# Mutations in a minibinder against an aminoglycoside phosphotransferase domain-containing protein

The target is an aminoglycoside phosphotransferase domain-containing protein from Bacillaceae.

Target sequence: MELLLGNVDKLYEWNAAANKANKLLSANLVISHRDLDPKNVLWHKDNPVLIDWESAGYVNPVHDVIETALYWSEDEDGNVEKERFFAFINGYKQKYGEIHADWSTVLENGYLGKLDWLEYNLKRSLWIECTDEEEQRMGTVQAVETIKELKNYSEAISRLVAWLKNEE

Starting binder sequence: MARRKDFFEMSPEEKEEIWLAWLEDFFPNADKEDLREAAKKLNDFEERRDRITKLDSIDFLLDFLRDLLDAEEDDRRRRRRRRR

Predicted starting complex, target first:
């Protein structure tokens, strides 16, 4: 709980920015897997098979591409590797064409998934959305980890926006 | 889920006591009066949560936790002064 208290003003700011960005991006939504982490892709004879569709839903396509690119480009420490990031994005552009976006808005929208996960886990931690003590304890652990992830993301946004603008 | 299902069928007064017991575990330094006020806020939130936006839900949770942690610290300091 001390981590929450030390970051509460930032959490408000991130929530406001994310919801403003989401409102701007909500005019164009597609159905997506929404959890295309490398762990959710199996390979059969060079053909990808997507698993774990529990998170599927409607999402802005540019946000979906960027979020997926982040997942596939992060190293063991959670740092985004620029070459892998743009390898993914350039592969997408080759298939679907040029991307035109307000990159600050797209990346601020990137707080939403983490804030949704934080909300879920805070509700588990508070016994609002859990079934047993193990689930409640996991809610507390995941809330702490998610706040750390939000902090790391917030420190990376300016660099990611600069990368995306320079590569346009 | 069975525990959650039984909880939904309880009266507001019964729910408040359940919240109070759980909050005592998380906030051992908070006075029971502060925990009971927090339990009432959770009851109100639970009754409205399906009708509020995600923005409002996150803002409520942040407000709730900030206010309760601040109250717990104030309660703890008051008890320490009384014991010295």
């Amino acid at each position: 709980m001390e981590l929450l208290l030390g970051n509460v003003d930032k959490l408000y700011e991130w929530n406001a920015a994310a919801n403003k960005a989401n409102k701007l991006l909500s005019a164009n939504l597609v159905i997506s897997h929404r959890d295309l982490d490398p762990k959710n892709v199996l390979w059969h004879k060079d053909n990808p098979v997507l698993i774990d569709w529990e998170s599927a839903g409607y999402v802005n396509p540019v946000h979906d591409v960027i979020e997926t690119a982040l997942y596939w480009s992060e190293d063991e420490d959670g740092n985004v590797e620029k070459e892998r990031f743009f390898a993914f994005i350039n592969g997408y552009k080759q298939k679907y064409g040029e991307i035109h976006a307000d990159w600050s808005t797209v990346l601020e929208n990137g707080y939403l998934g983490k804030l949704d996960w934080l909300e879920y886990n805070l509700k588990r931690s508070l016994w609002i959305e859990c079934t047993d003590e193990e689930e409640q304890r996991m809610g507390t652990v995941q809330a702490v980890e998610t706040i750390k992830e939000l902090k790391n993301y917030s420190e990376a946004i300016s660099r990611l926006v600069a990368w995306l603008k320079n590569e346009e | 889920m069975a525990r959650r299902k039984d909880f939904f069928e309880m009266s507001p007064e019964e729910k408040e006591e359940i919240w109070l017991a759980w909050l005592e575990d998380f906030f051992p330094n908070a006075d029971k009066e502060d925990l009971r006020e927090a339990a009432k806020k959770l009851n109100d939130f639970e009754e409205r949560r399906d009708r509020i936006t995600k923005l409002d839900s996150i803002d409520f949770l942040l407000d709730f936790l900030r206010d309760l942690l601040d109250a717990e610290e104030d309660d703890r300091r008051r008890r320490r002064r009384r014991r010295r």

All structures and effects are computed rather than measured, with each effect resting on how a structure prediction model scores the interface.

## Candidate 1: R4Q and D59L

In the starting binder, R4 lies against target I128 and hydrogen-bonds to its backbone, while D59 hydrogen-bonds to target N15. Together, R4Q and D59L are predicted to weaken binding and are not kept. The candidate cannot be placed reliably on the target. Leucine cannot form the side-chain bond to N15, which may contribute, but the two effects are not separable.

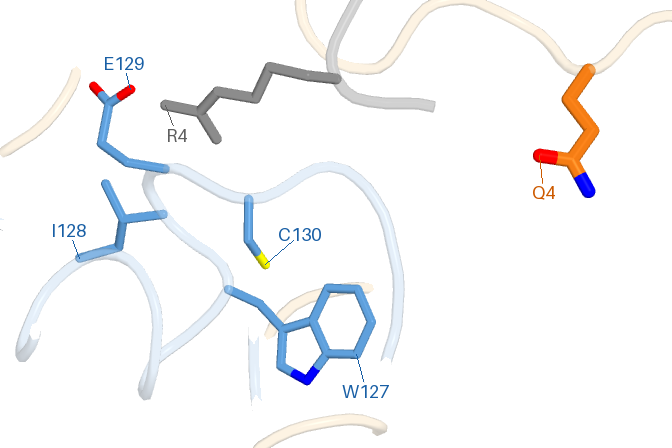
R4Q overlaid on the starting pose near target W127, I128, E129 and C130, with the old side chain gray, the new one orange and target residues blue. Throughout, dashed lines are the polar contacts of just the one model drawn; the description keeps to bonds found in a majority of the models.

## Candidate 2: R4V and K54E

R4V shortens the binder side chain beside target I128, and K54E replaces a lysine that forms a salt bridge with target E119. Predicted affinity falls sharply, so the starting design remains the current lead. No dependable pose emerges, although repulsion between the new glutamate and E119 is a plausible factor.

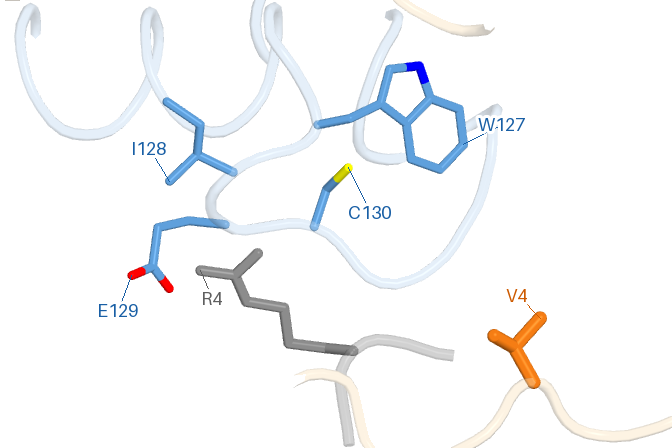
R4V overlaid on the starting pose, beside target residues W127 to C130.

## Candidate 3: A2K and L69Y

A2K alters a binder loop residue with no stable target contact, and L69Y alters a helix 4 residue touching target M1 and L5. The pair is predicted to be beneficial and joins the current lead. Binder K2 makes no stable contact either, and Y69 rests on target L5. Binder L65 and R66 lose contact with target L122 and V8, respectively. An aromatic ring may suit this hydrophobic patch, but the contacts do not clearly explain the gain.

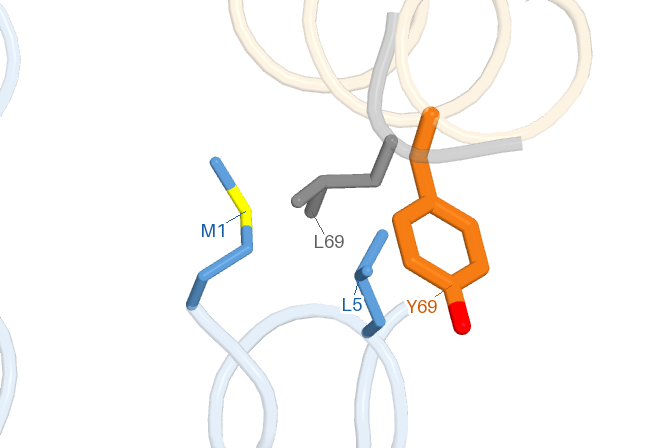
L69Y with target M1 and L5.

## Candidate 4: L61Y and L62A

In binder helix 4, L61 sits against target E119, L122 and K123, and L62 against target L11 and Y12. With L61Y and L62A, the candidate is far inferior by the score and is dropped. Its pose is uncertain. Tyrosine may crowd the first site, and alanine may leave the second underfilled.

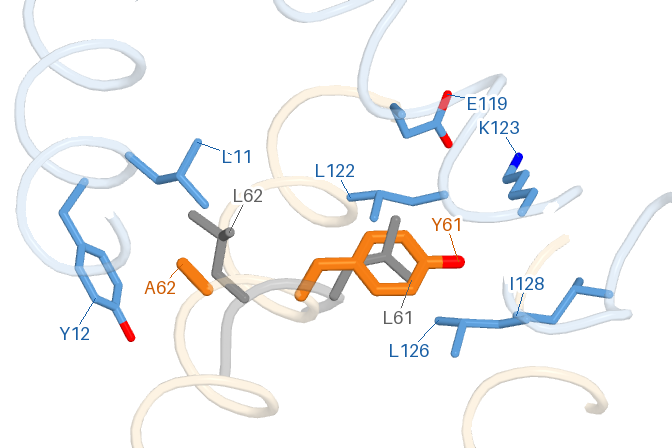
L61Y and L62A among target L11, Y12, E119, L122, K123, L126 and I128.

## Candidate 5: D59N

D59N removes the charge from the binder residue that hydrogen-bonds to target N15. The modelled interaction gets stronger, and the mutation is carried forward. N59 keeps that bond and also lies against target Y12. Elsewhere, binder W22 gains contact with target L126, while binder F26 leaves target S125. A neutral amide is probably easier to bury beside the tyrosine ring than a carboxylate.

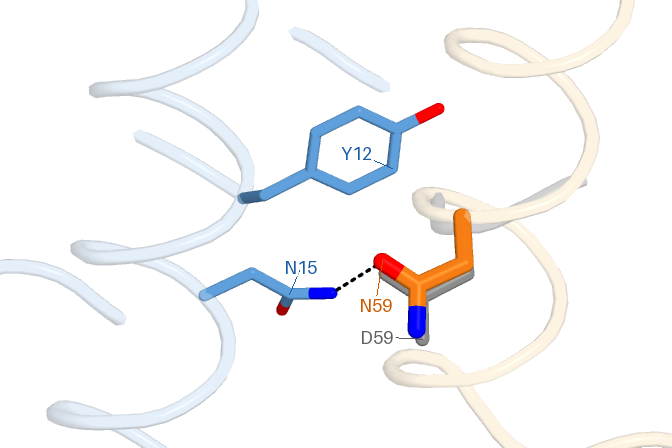
D59N with target Y12 and N15.

## Candidate 6: W22Q and K54Q

W22Q replaces a ring on binder helix 2 that spans target S125, L126, W127 and Q136, and K54Q replaces the lysine resting on target E119. The combination is predicted to be neutral, leaving the current lead unchanged. Q22 touches only W127, but Q54 hydrogen-bonds to target D116 and E119. Binder W19 and F26 also reach target W127 and M1, respectively. These additions may offset the lost ring.

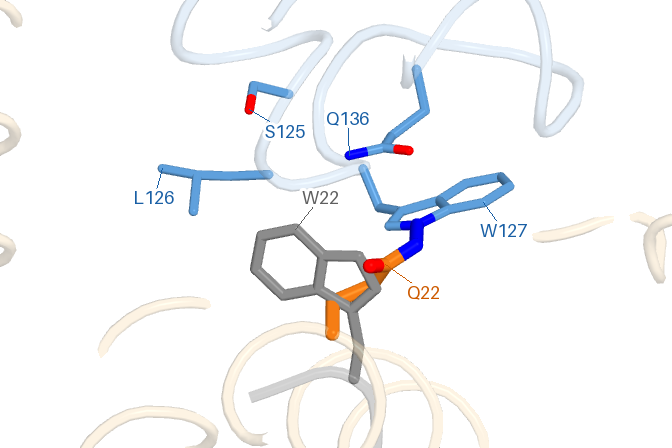
W22Q with target S125, L126, W127 and Q136.

## Candidate 7: L61Q

L61Q puts a polar side chain where the binder meets target E119, L122 and K123. It is predicted to be strongly deleterious and is discarded. Q61 touches target L122 and L126 and hydrogen-bonds to the K123 backbone, but no longer reaches E119. Binder F45 also loses contact with K123. Apparently, neither the new bond nor the separation of binder R49 from the like-charged K123 repays the loss of leucine's nonpolar packing.

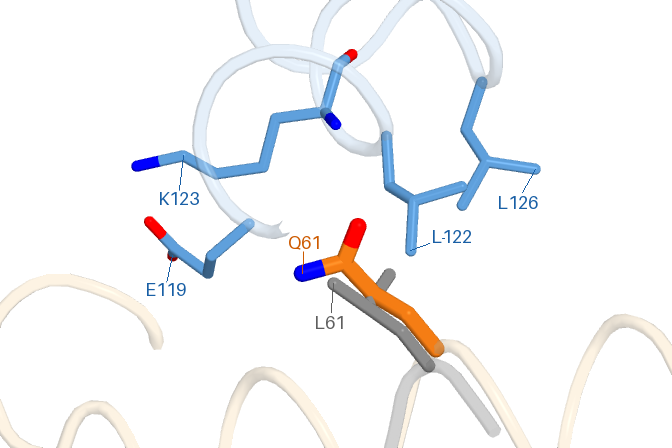
L61Q with target E119, L122, K123 and L126.

## Candidate 8: F8E and I58K

F8, in binder helix 1, only grazes target I128, whereas I58, in helix 4, fits against target N15, L115 and E119. F8E with I58K is predicted to weaken binding greatly, and neither is retained. E8 has no stable contact. K58 keeps L115 and E119 and forms a salt bridge with target D116, but loses N15. Among other shifts, the backbone of binder L55 loses its hydrogen bond to N15. Partly burying a charge may cost more than the salt bridge returns, though F8E could also contribute.

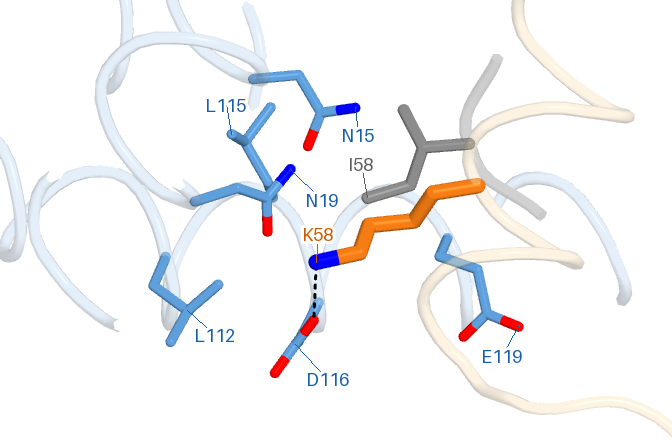
I58K with target N15, N19, L112, L115, D116 and E119.

## Candidate 9: R4Y and L61I

In the current lead, R4 just brushes target T131, and L61 contacts target E119, L122 and K123. Predicted affinity falls with R4Y and L61I, so both are set aside. Y4 lies on target W127, and I61 touches target L122 and L126 but neither E119 nor K123. This shift suggests that shape matters at position 61 as well as hydrophobicity, although the mutation is not tested alone.

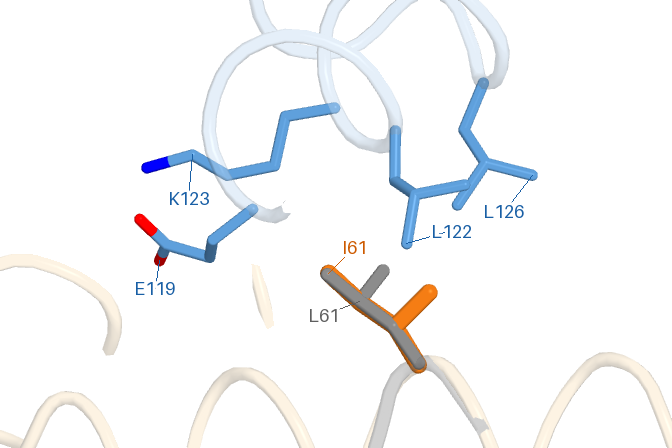
L61I with target E119, L122, K123 and L126.

## Candidate 10: F45M and L65V

F45M replaces the ring on binder helix 3 that covers target K123 and I128, and L65V shortens a helix 4 residue touching target M1 and L4. The modelled interaction gets much weaker, and the current lead stands. The pose is too uncertain to assign contacts. Both replacements are hydrophobic, so poorer fit is a possible cause.

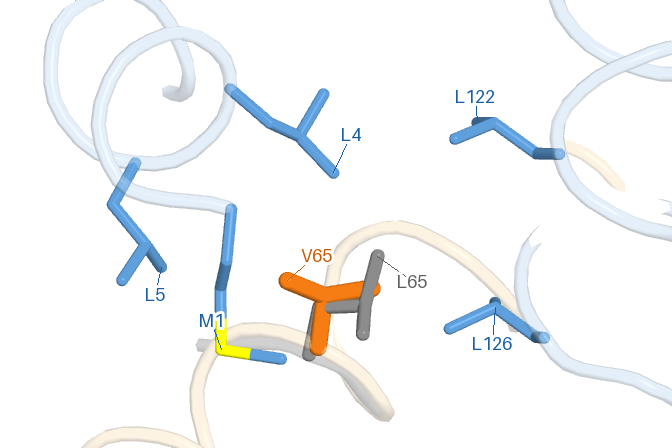
L65V with target M1, L4, L5, L122 and L126.

## Candidate 11: I18V and N43R

I18V and N43R change residues in binder helices 2 and 3 that have no consistent target contact. This candidate is superior by the score and becomes the current lead. Neither new residue engages the target steadily, and binder L65 loses contact with target M1. The contacts leave the improvement unexplained.

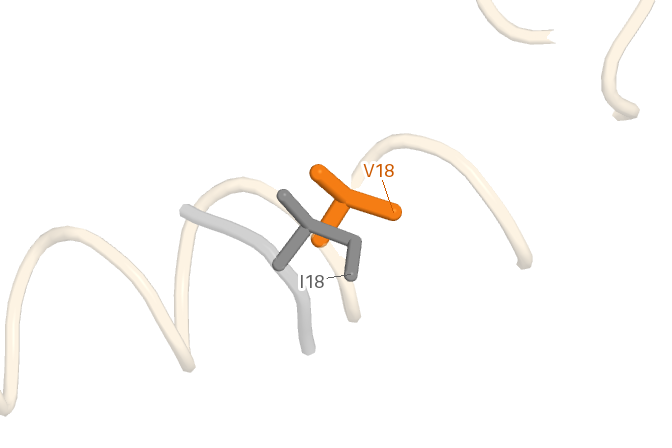
I18V, with no target residue near enough to be drawn.

## Candidate 12: I58L and L61Q

I58L changes the branching of the binder side chain against target N15, L115 and E119, while L61Q replaces the leucine against target E119, L122 and K123. The pair is predicted to be deleterious and is not adopted. L58 keeps the isoleucine's partners and adds target L118. Q61 again touches target L122 and L126 and bonds to the K123 backbone. The penalty is smaller than for L61Q alone in the earlier lead, perhaps because the added packing partly compensates.

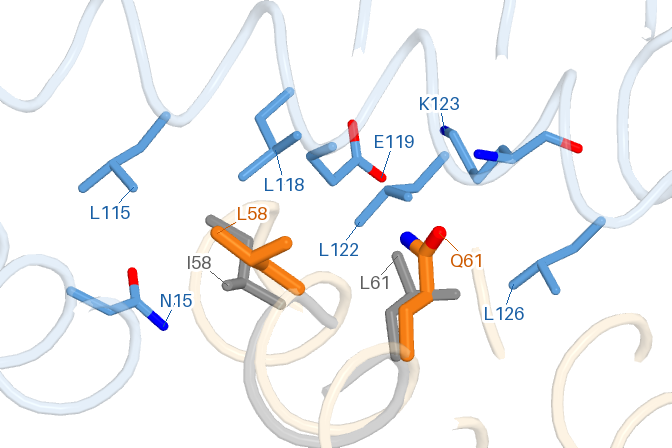
I58L and L61Q with target N15, L115, L118, E119, L122, K123 and L126.

## Candidate 13: F7I and L61Q

F7I changes a binder helix 1 residue in marginal contact with target W127, and L61Q again removes the leucine beside target E119, L122 and K123. Predicted affinity falls steeply, and both mutations are dropped. There is no reliable pose to inspect. L61Q could account for the decline by itself, leaving the effect of F7I unknown.

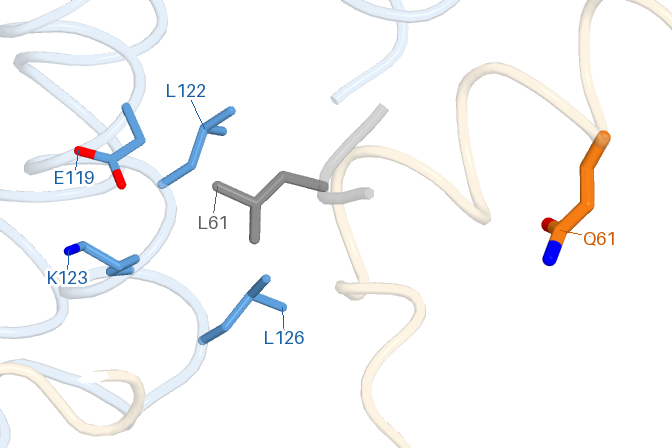
L61Q overlaid on the current lead's pose, with target E119, L122, K123 and L126.

## Candidate 14: I52T and L61Q

I52T, at a binder loop position without a stable target contact, accompanies L61Q at the site formed by target E119, L122 and K123. By the score, the result is markedly inferior to the current lead, which is retained. T52 finds no steady partner. Q61 contacts target L122 and L126 and bonds to the K123 backbone, while binder F45 loses K123, as in candidate 7. Disturbed packing around position 61 is again the likely cause.

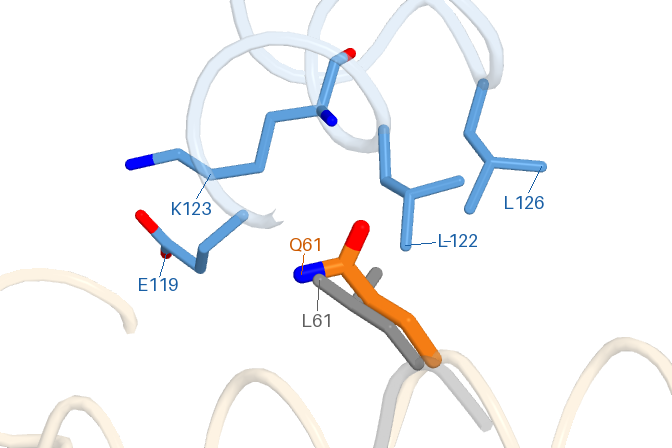
L61Q beside target E119, L122, K123 and L126.

## Candidate 15: R4V and F45I

Binder R4 now rests on target T131, and binder F45 on target K123 and I128. R4V with F45I is predicted to weaken binding severely and is rejected. The model settles on no trustworthy pose. The shorter, branched side chains may fail to reach their partners, but either mutation could be responsible.

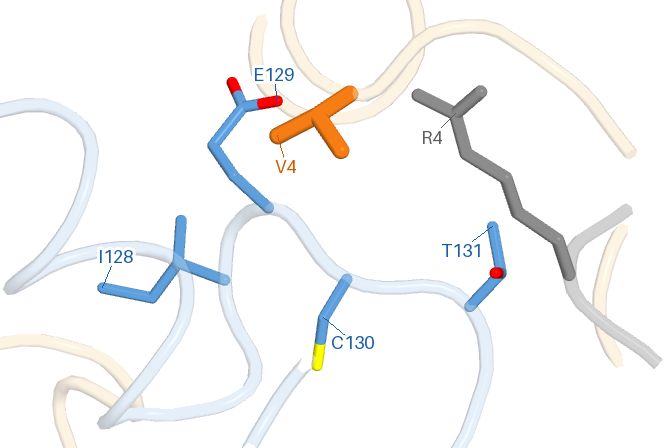
R4V overlaid on the current lead's pose, with target I128, E129, C130 and T131.

## The design with A2K, I18V, N43R, D59N and L69Y

Candidate 11 is the best overall. It is far superior to the starting design by the score, and its interface is predicted with confidence.

Final binder sequence: MKRRKDFFEMSPEEKEEVWLAWLEDFFPNADKEDLREAAKKLRDFEERRDRITKLDSINFLLDFLRDLYDAEEDDRRRRRRRRR

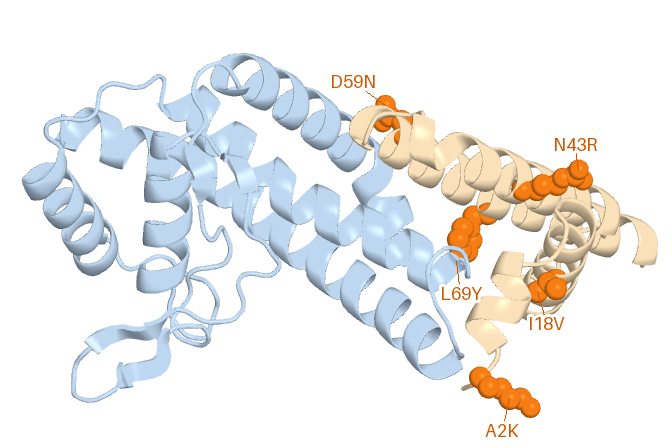
The final complex, with the target pale blue, the binder pale orange and side chains that differ from the start shown as orange spheres.

The predictions favor a binder whose helix 4 presents nonpolar side chains to the target's helices. Binder I58 meets target L115 and E119, binder L61 meets target E119, L122 and K123, and binder L62, L65 and Y69 cover the target's N-terminal region. Leucine at position 61 has the firmest support, since every candidate replacing it is inferior by the score. At position 59, the predictions prefer a neutral amide that bonds to target N15 and lies against Y12.

Binder W19, W22 and F45 add aromatic contacts around target K123 and L126 to I128, although W22Q is tolerated alongside K54Q. Paired mutations tentatively favor keeping binder R4, F45, L62 and L65, and avoiding an acid at position 54 or a lysine at 58. Above all, the predictions discourage trading well-fitted hydrophobic packing at the center of the interface for a new hydrogen bond or salt bridge.